Shaping a nanobody against a pyridoxamine 5'-phosphate oxidase N-terminal domain-containing protein

The surface this nanobody covers is mostly helical, with acidic side chains lying beside hydrophobic ones and neighboring strands contributing at the edge. It belongs to a pyridoxamine 5'-phosphate oxidase N-terminal domain-containing protein from the Microgenomates group.

Target sequence: MTDTKDLQTSSDNKVTMAELKEVVLDTLRDGIVVNIATTRDNQPWVAAMIYVYDQDFNLYWLTRETTRHSEEIADNPKVAANITAVQENGKARQLQITGEAHLCEDQEISVQIEEKYHERHKEFKNKTLEELAVEVKRYKLYKLETDKIFVTHEALWGHERLEYTP

Starting nanobody: QVQLQESGGGLVQPGGSLRLSCAASGSLALYYLAGWYRQPPGKQREWVATITTKGNTAYADSVKGRFAISRDNAKNTVYLQMNDLKPEDTAVYYCNAASFNADSWGQGTQVTVSS

Computed backbone of the complex, before any changes:
């Protein structure tokens, strides 16, 4: 059931929360890479990673704890994320997401997400099971617990950012 | 974190077979990868075989065609069927269950292939 409690109005259109949710899901499905913004000492940093998502619109990625973005997350979990999907007509859909990122410690969620992540990796990057068996010891799974999502859909409402709160 | 216990090792003649079992103390379904490693005498531990939760497998070249890995998540057990054993297969065999946030190892079982 799509949520229609709050209406958002663009310059030329009204958009229900149900329609906005559909655009969010379509954009998450069509996107490949998330750009995660972190900060240290008032200096922003950004890193790009292949992601997966769950039914509550949380994002997950795998990375080493020793990367700059991982160290910055450990100091300050507040992050932003950007996902862009470009349609064949050259018009973009974009998600800007705020939330907090942490190591994912829930093992049941971890195995489900691990399966989804490898399906996407097989689709976009060919890795063998031998490579994966070596890499799993060095990579950790991170979760962005999504707070707010701002949605741009050039074809439907231009460049305005409409807020979707999951 | 599960505890893993290997069994089924022993002494066997060249050309013989053994089946190793690895029992997990908890839910093996929580571990995307399960596998076997071995440590030959005086050498470092080396990868032997891996199996995913969905049953996809991979093997080291030295054992391909002779060894078969399987897992039974309902019984929380991983198996390694070893056929056509050679003296160079002599090693301590370790069971491993792993995911991005967990890496558990058994204590090992000795396999000795000798005439």
């Amino acid at each position: 059931m799509t949520d229609t409690k709050d209406l958002q109005t663009s310059s030329d259109n009204k958009v229900t929360m149900a329609e906005l949710k559909e655009v969010v899901l379509d954009t998450l499905r069509d996107g490949i890479v998330v750009n995660i913004a972190t900060t240290r000492d008032n200096q922003p940093w950004v890193a790009a990673m292949i992601y997966v998502y769950d039914q509550d619109f949380n994002l997950y990625w795998l990375t080493r704890e020793t990367t700059r973005h991982s160290e910055e997350i450990a100091d300050n979990p507040k992050v932003a994320a950007n996902i862009t999907a470009v349609q064949e007509n050259g018009k973009a859909r974009q998600l800007q997401i705020t939330g907090e990122a942490h190591l994912c410690e829930d093992q049941e969620i971890s195995v489900q997400i691990e399966e989804k992540y490898h399906e996407r990796h097989k689709e976009f990057k060919n890795k063998t099971l031998e490579e994966l068996a070596v890499e799993v010891k060095r990579y950790k799974l991170y979760k962005l617990e999504t707070d707010k999502i701002f949605v741009t859909h050039e074809a439907l409402w231009g460049h305005e950012r409409l807020e979707y709160t999951p | 974190q599960v505890q893993l216990q290997e069994s089924g090792g022993g002494l066997v003649q060249p050309g013989g077979s053994l089946r190793l079992s690895c029992a997990a103390s908890g839910s093996l379904a929580l571990y995307y990868l399960a596998g076997w490693y071995r440590q030959p005498p005086g050498k470092q531990r080396e990868w032997v075989a891996t199996i995913t939760t969905k049953g996809n497998t991979a093997y080291a070249d030295s054992v391909k065609g002779r060894f078969a890995i399987s897992r039974d998540n309902a019984k929380n057990t991983v198996y390694l069927q070893m056929n056509d054993l050679k003296p160079e297969d002599t090693a301590v065999y370790y069971c491993n269950a792993a995911s991005f946030n967990a890496d558990s190892w058994g204590q090992g079982t000795q396999v000795t292939v000798s005439s």

All structures and rankings here are computed, so any statement about binding is a prediction from a modeled interface. Numbering runs sequentially along each chain. Every swap is in the nanobody, and residues of its partner are marked "target". Each mutant is built from and compared with the working design, the best so far, which is initially the starting nanobody.

The first mutant combines Y32E, S99T and F100W and ranks far worse. It yields no reliable pose. Y32 in CDR1 had rested on target E114, E115, H118 and L132, and F100 in CDR3 on a partly hydrophobic patch, while S99 only grazed the surface. Glutamate beside target glutamates may be repelled, but the three effects cannot be separated.

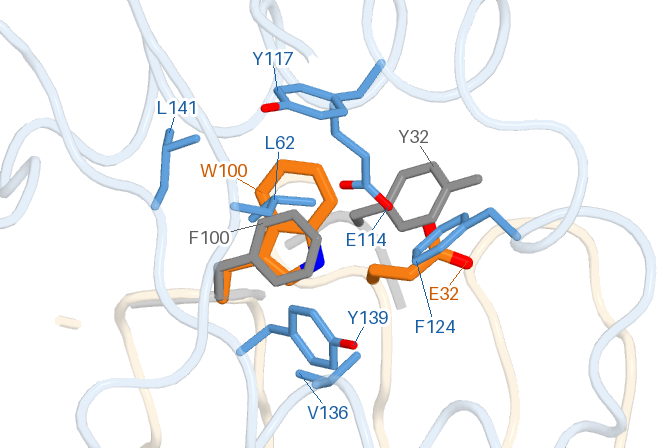
F100W and Y32E near target L62, E114 and V136, with old side chains gray, new ones orange and target residues blue. Each close-up shows one of several predicted models, with close polar atoms joined by dashes; a bond that most other predictions lack is treated as absent in the text.

F100I ranks about the same. Isoleucine keeps phenylalanine's contacts with target L62, E114, V136 and L141, trades target H118 for K140, and adds a backbone hydrogen bond to target E114. Elsewhere, K54 loses its salt bridge to target E119. An aromatic ring seems dispensable here, and the working design stays.

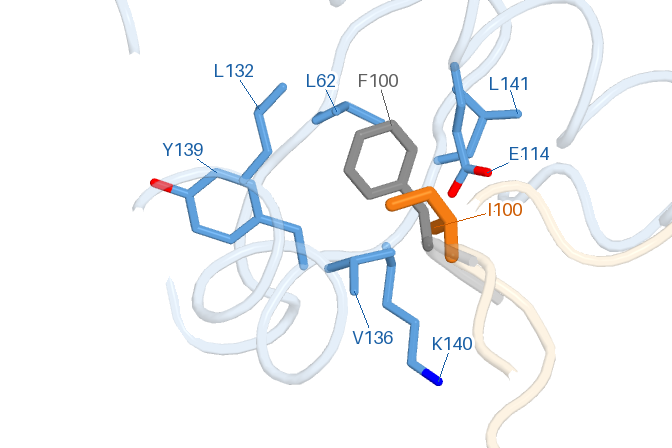
F100I among target L62, E114, V136, K140 and L141.

With Y32F, the ranking is essentially unchanged. Phenylalanine lies against target E114, E115, H118 and L132 just as tyrosine does, suggesting that the hydroxyl adds little in this setting. The swap is not kept.

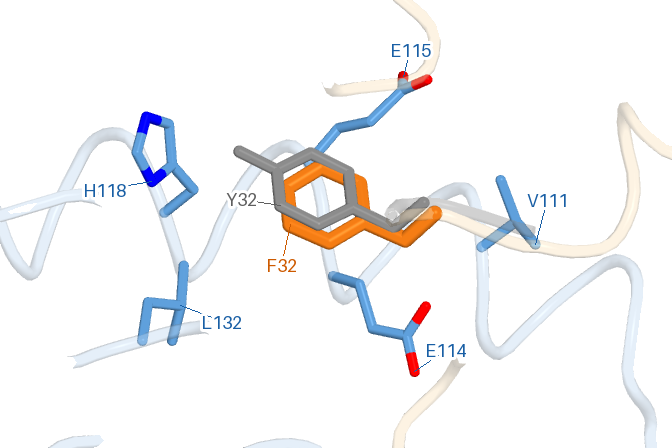
Y32F beside target E114, E115, H118 and L132.

Changing L30M, Y31V and L33D together in CDR1 gives a mutant that ranks far worse. The model cannot place it confidently. L30 and Y31 had touched target Q107, and L33 had covered target A133 and V136. Burying a charge against those nonpolar residues is a plausible cost, though untested alone.

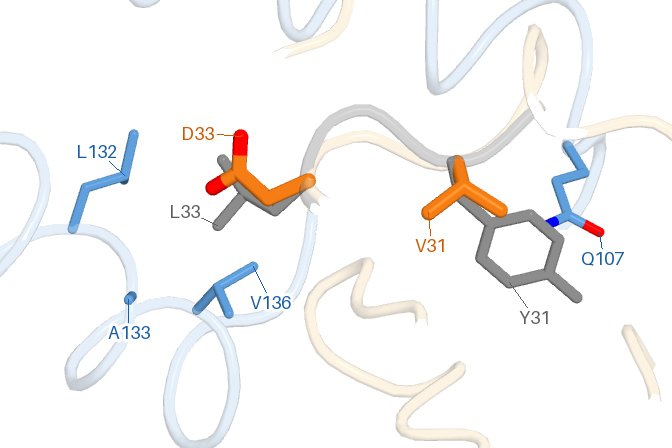
L33D and Y31V, laid onto the earlier design's pose, with target Q107, A133 and V136.

L33S ranks worse. Again there is no dependable pose. Serine is short and polar, so it probably cannot replace leucine's hydrophobic contact with target A133 and V136.

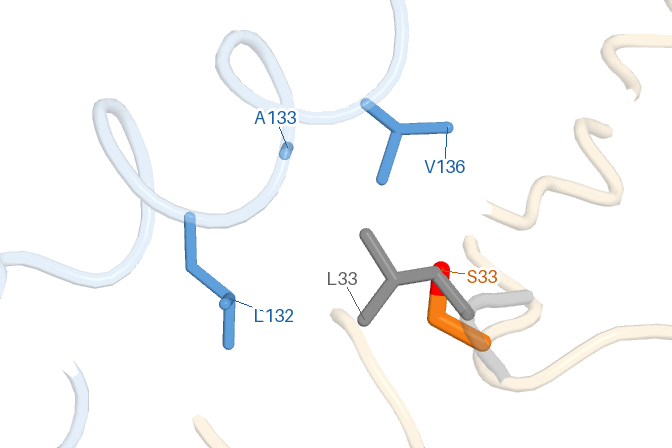
L33S near target L132, A133 and V136.

The CDR3 swap S99M also ranks worse. Serine only brushes target Q107, E114 and V136, and the methionine mutant has no trustworthy pose to inspect. A lightly contacting position may still have little room for a longer side chain.

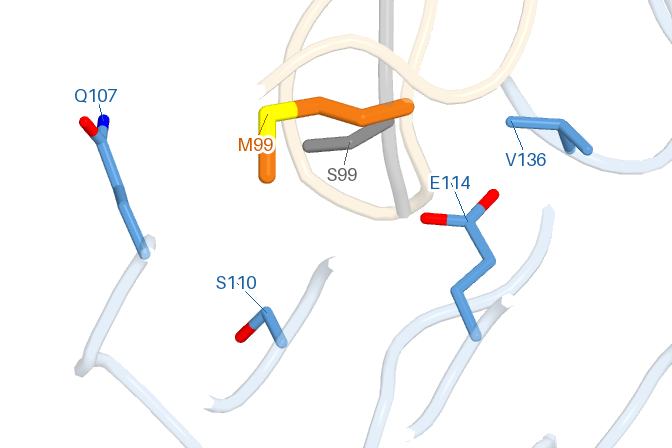
S99M near target Q107, S110, E114 and V136.

N101I leaves the ranking about where it was. Asparagine's hydrogen bond to the backbone of target C104 gives way to packing against target E105, D106, Q107 and S110. Hydrophobic contact with such polar neighbors apparently brings no net gain, and N101 stays.

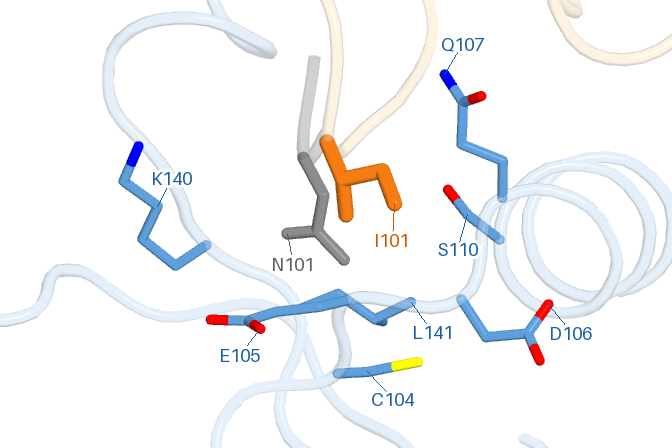
N101I with target C104, E105, D106, Q107 and S110.

L33Y ranks better. Tyrosine retains leucine's contacts with target A133 and V136, extends to target L132 and hydrogen-bonds to target H118. A large ring with a polar tip appears to suit a hydrophobic patch bordered by histidine. T50 also gains contact with target L129, although T53 and K54 lose their bonds to target E115 and E119, respectively. This mutant becomes the working design.

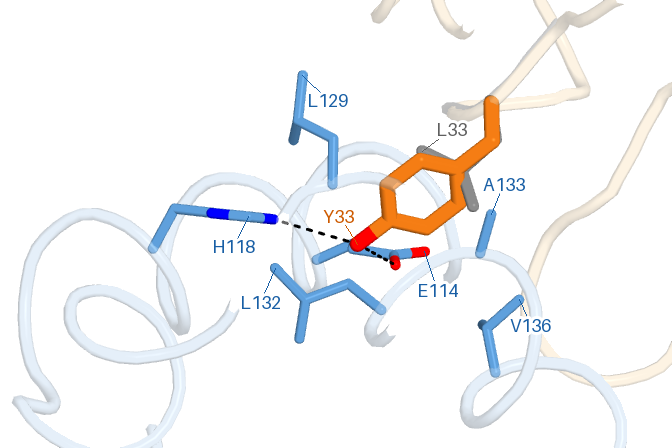
L33Y with target H118, L132, A133 and V136.

In CDR2, A58V ranks far worse. Valine touches target L129 as alanine did, while T50 loses that contact and K54 gains a salt bridge to target E115. These shifts hardly explain so large a drop, but the branched side chain may crowd a close fit.

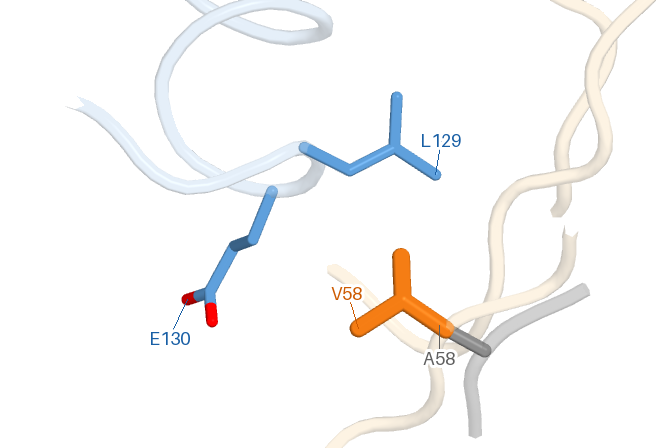
A58V beside target L129 and E130.

The Y33I mutant ranks worse. Isoleucine still covers target A133 and V136 but gives up the contact with target L132 and the hydrogen bond to target H118. New hydrogen bonds from T53 and the F100 backbone evidently do not compensate, which supports the value of tyrosine's reach.

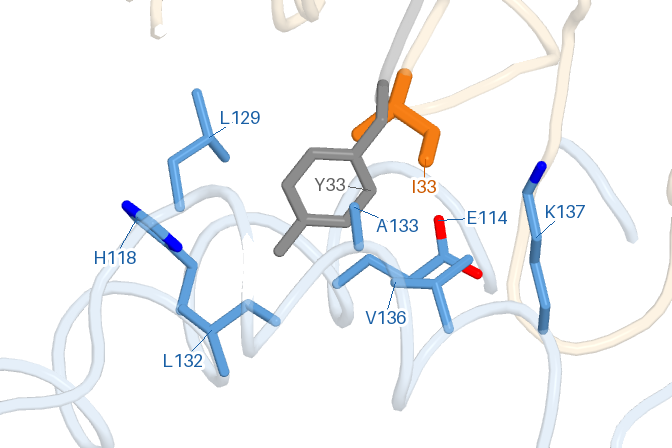
Y33I with target H118, L132, A133 and V136.

A58L ranks far worse. Where alanine sat against target L129, leucine leaves the model without a convincing pose. Together with valine, this suggests that size limits position 58, however well hydrophobic groups pair in general.

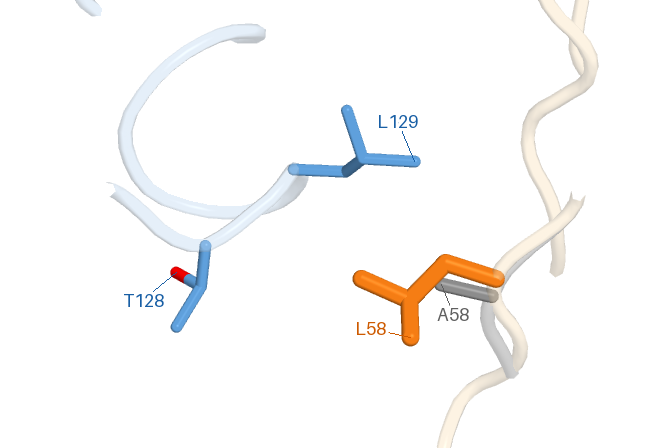
A58L near target T128 and L129.

Taken together, L30I, Y32R and N101D rank worse. Arginine forms a salt bridge to target E115 and a hydrogen bond to target H118. Aspartate trades the bond to target C104 for a salt bridge to target K140 and a backbone bond to target Y139. Meanwhile position 30 loses target E108 and its backbone bond to target Q107, and F100 loses target L141. New charge pairs need not outweigh lost packing and the cost of shedding water.

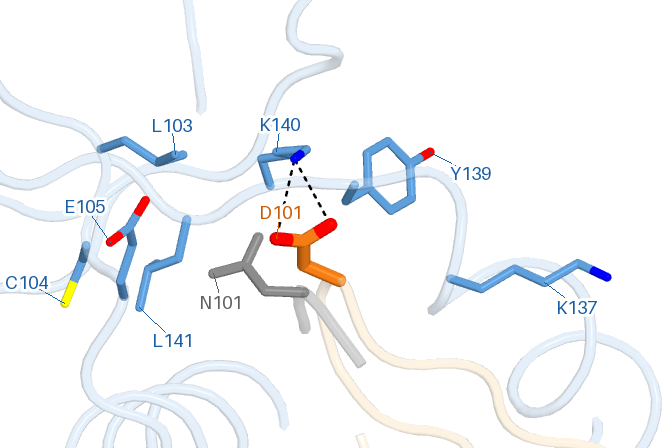
N101D with target C104, Y139 and K140.

The combination Y32F, Y33L and S99N ranks far worse. No reliable pose emerges. Leucine removes the hydroxyl that bonded to target H118, and asparagine replaces a serine that, in the working design, hydrogen-bonds to target E114. Since F32 with L33 was tolerated earlier, suspicion also falls on S99N, though it is never tested alone.

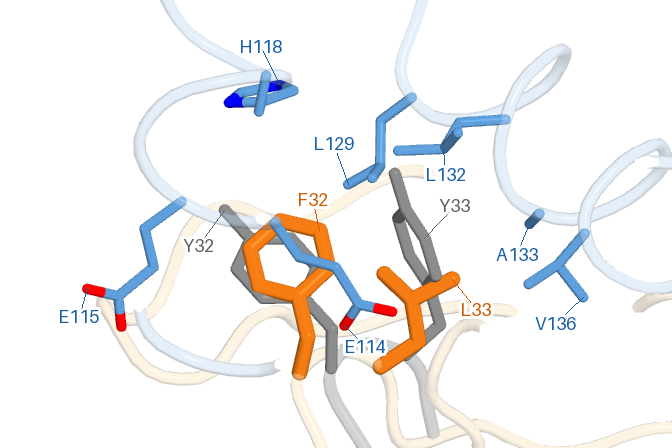
Y33L and Y32F near target E114, H118, L132 and V136.

A mutant carrying Y32S, T52W and A98L ranks worse. Serine hydrogen-bonds to target E114 but loses the ring's contacts with target E115 and H118. Tryptophan keeps target L129 and reaches target H118, while leucine contacts target A133 and V136 in place of target K137. D103 loses its salt bridge to that lysine. No single swap can be blamed.

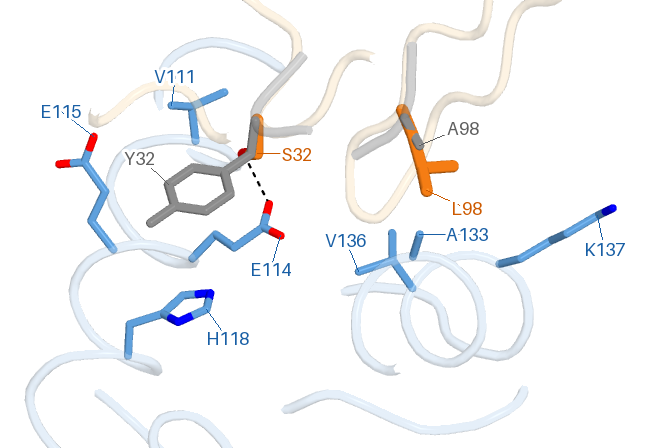
Y32S and A98L with target E114, H118, A133, V136 and K137.

With A98V, F100R and A102S in CDR3, the design ranks far better. Valine adds target V136 to alanine's contact with target K137. Arginine keeps the packing against target L62, V136 and L141 and extends it to target Y139 and K140. It also forms a salt bridge to target E114 and hydrogen-bonds to target S110 and the backbone of target V136 and Y139. Position 102 makes only a glancing contact before and after.

Arginine's long hydrocarbon stem and charged tip seem well matched to this mixed pocket, but the gain belongs to the three swaps together. It comes despite lost hydrogen bonds from L30 to target Q107 and from N101 to target C104. All three swaps enter the working design.

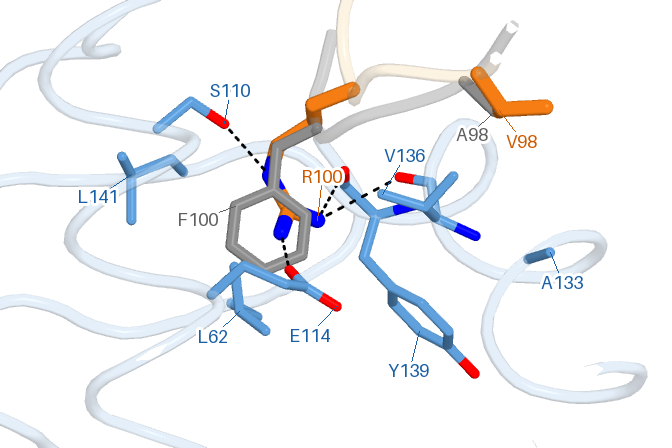
F100R and A98V with target L62, S110, E114, V136, Y139 and L141.

Y33T, K54I and D103A together rank far worse. The pose becomes uncertain. Threonine is probably too short to replace Y33, which by now hydrogen-bonds to both target E114 and H118. The other swaps remove charges that complemented target E115 and K137, so the cause may be shared.

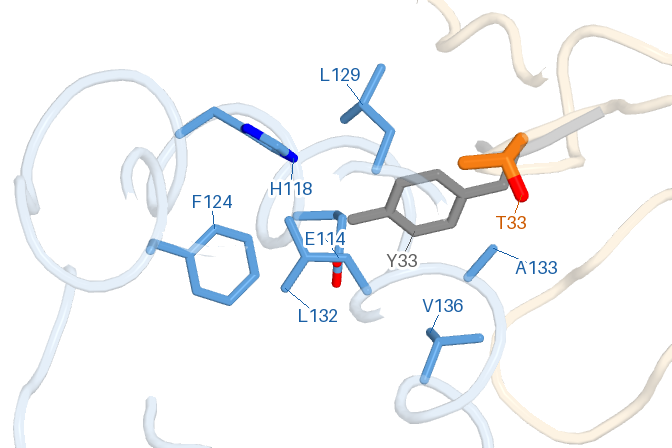
Y33T, laid onto the earlier design's pose, with target E114, H118, L132 and V136.

The best design overall carries L33Y, A98V, F100R and A102S. It ranks far better than the start, with a predicted interface of moderate confidence.

Final nanobody: QVQLQESGGGLVQPGGSLRLSCAASGSLALYYYAGWYRQPPGKQREWVATITTKGNTAYADSVKGRFAISRDNAKNTVYLQMNDLKPEDTAVYYCNAVSRNSDSWGQGTQVTVSS

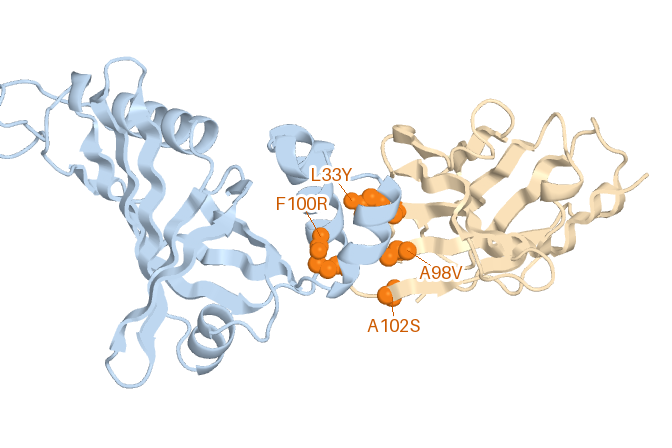
The whole final complex, with the target pale blue, the nanobody pale orange and side chains that differ from the start as orange spheres.

The predictions favor an interface centered on nanobody positions 32, 33 and 100, with side chains that combine nonpolar bulk and a well-placed polar group. Tyrosine at 33 has the clearest support, covering target L132, A133 and V136 while bonding to target H118. Arginine at 100, accompanied by V98 and S102, packs against target L62, V136 and L141 and pairs with target E114. At 32, tyrosine or phenylalanine suits the stretch from target E114 to H118.

The predictions also favor keeping small residues where space seems tight: alanine at 58, against target L129, and serine at 99. They argue against enlarging either, against short polar side chains at 33 and, less certainly, against acidic residues at 32 or 33. Added salt bridges alone are no guarantee of a better rank.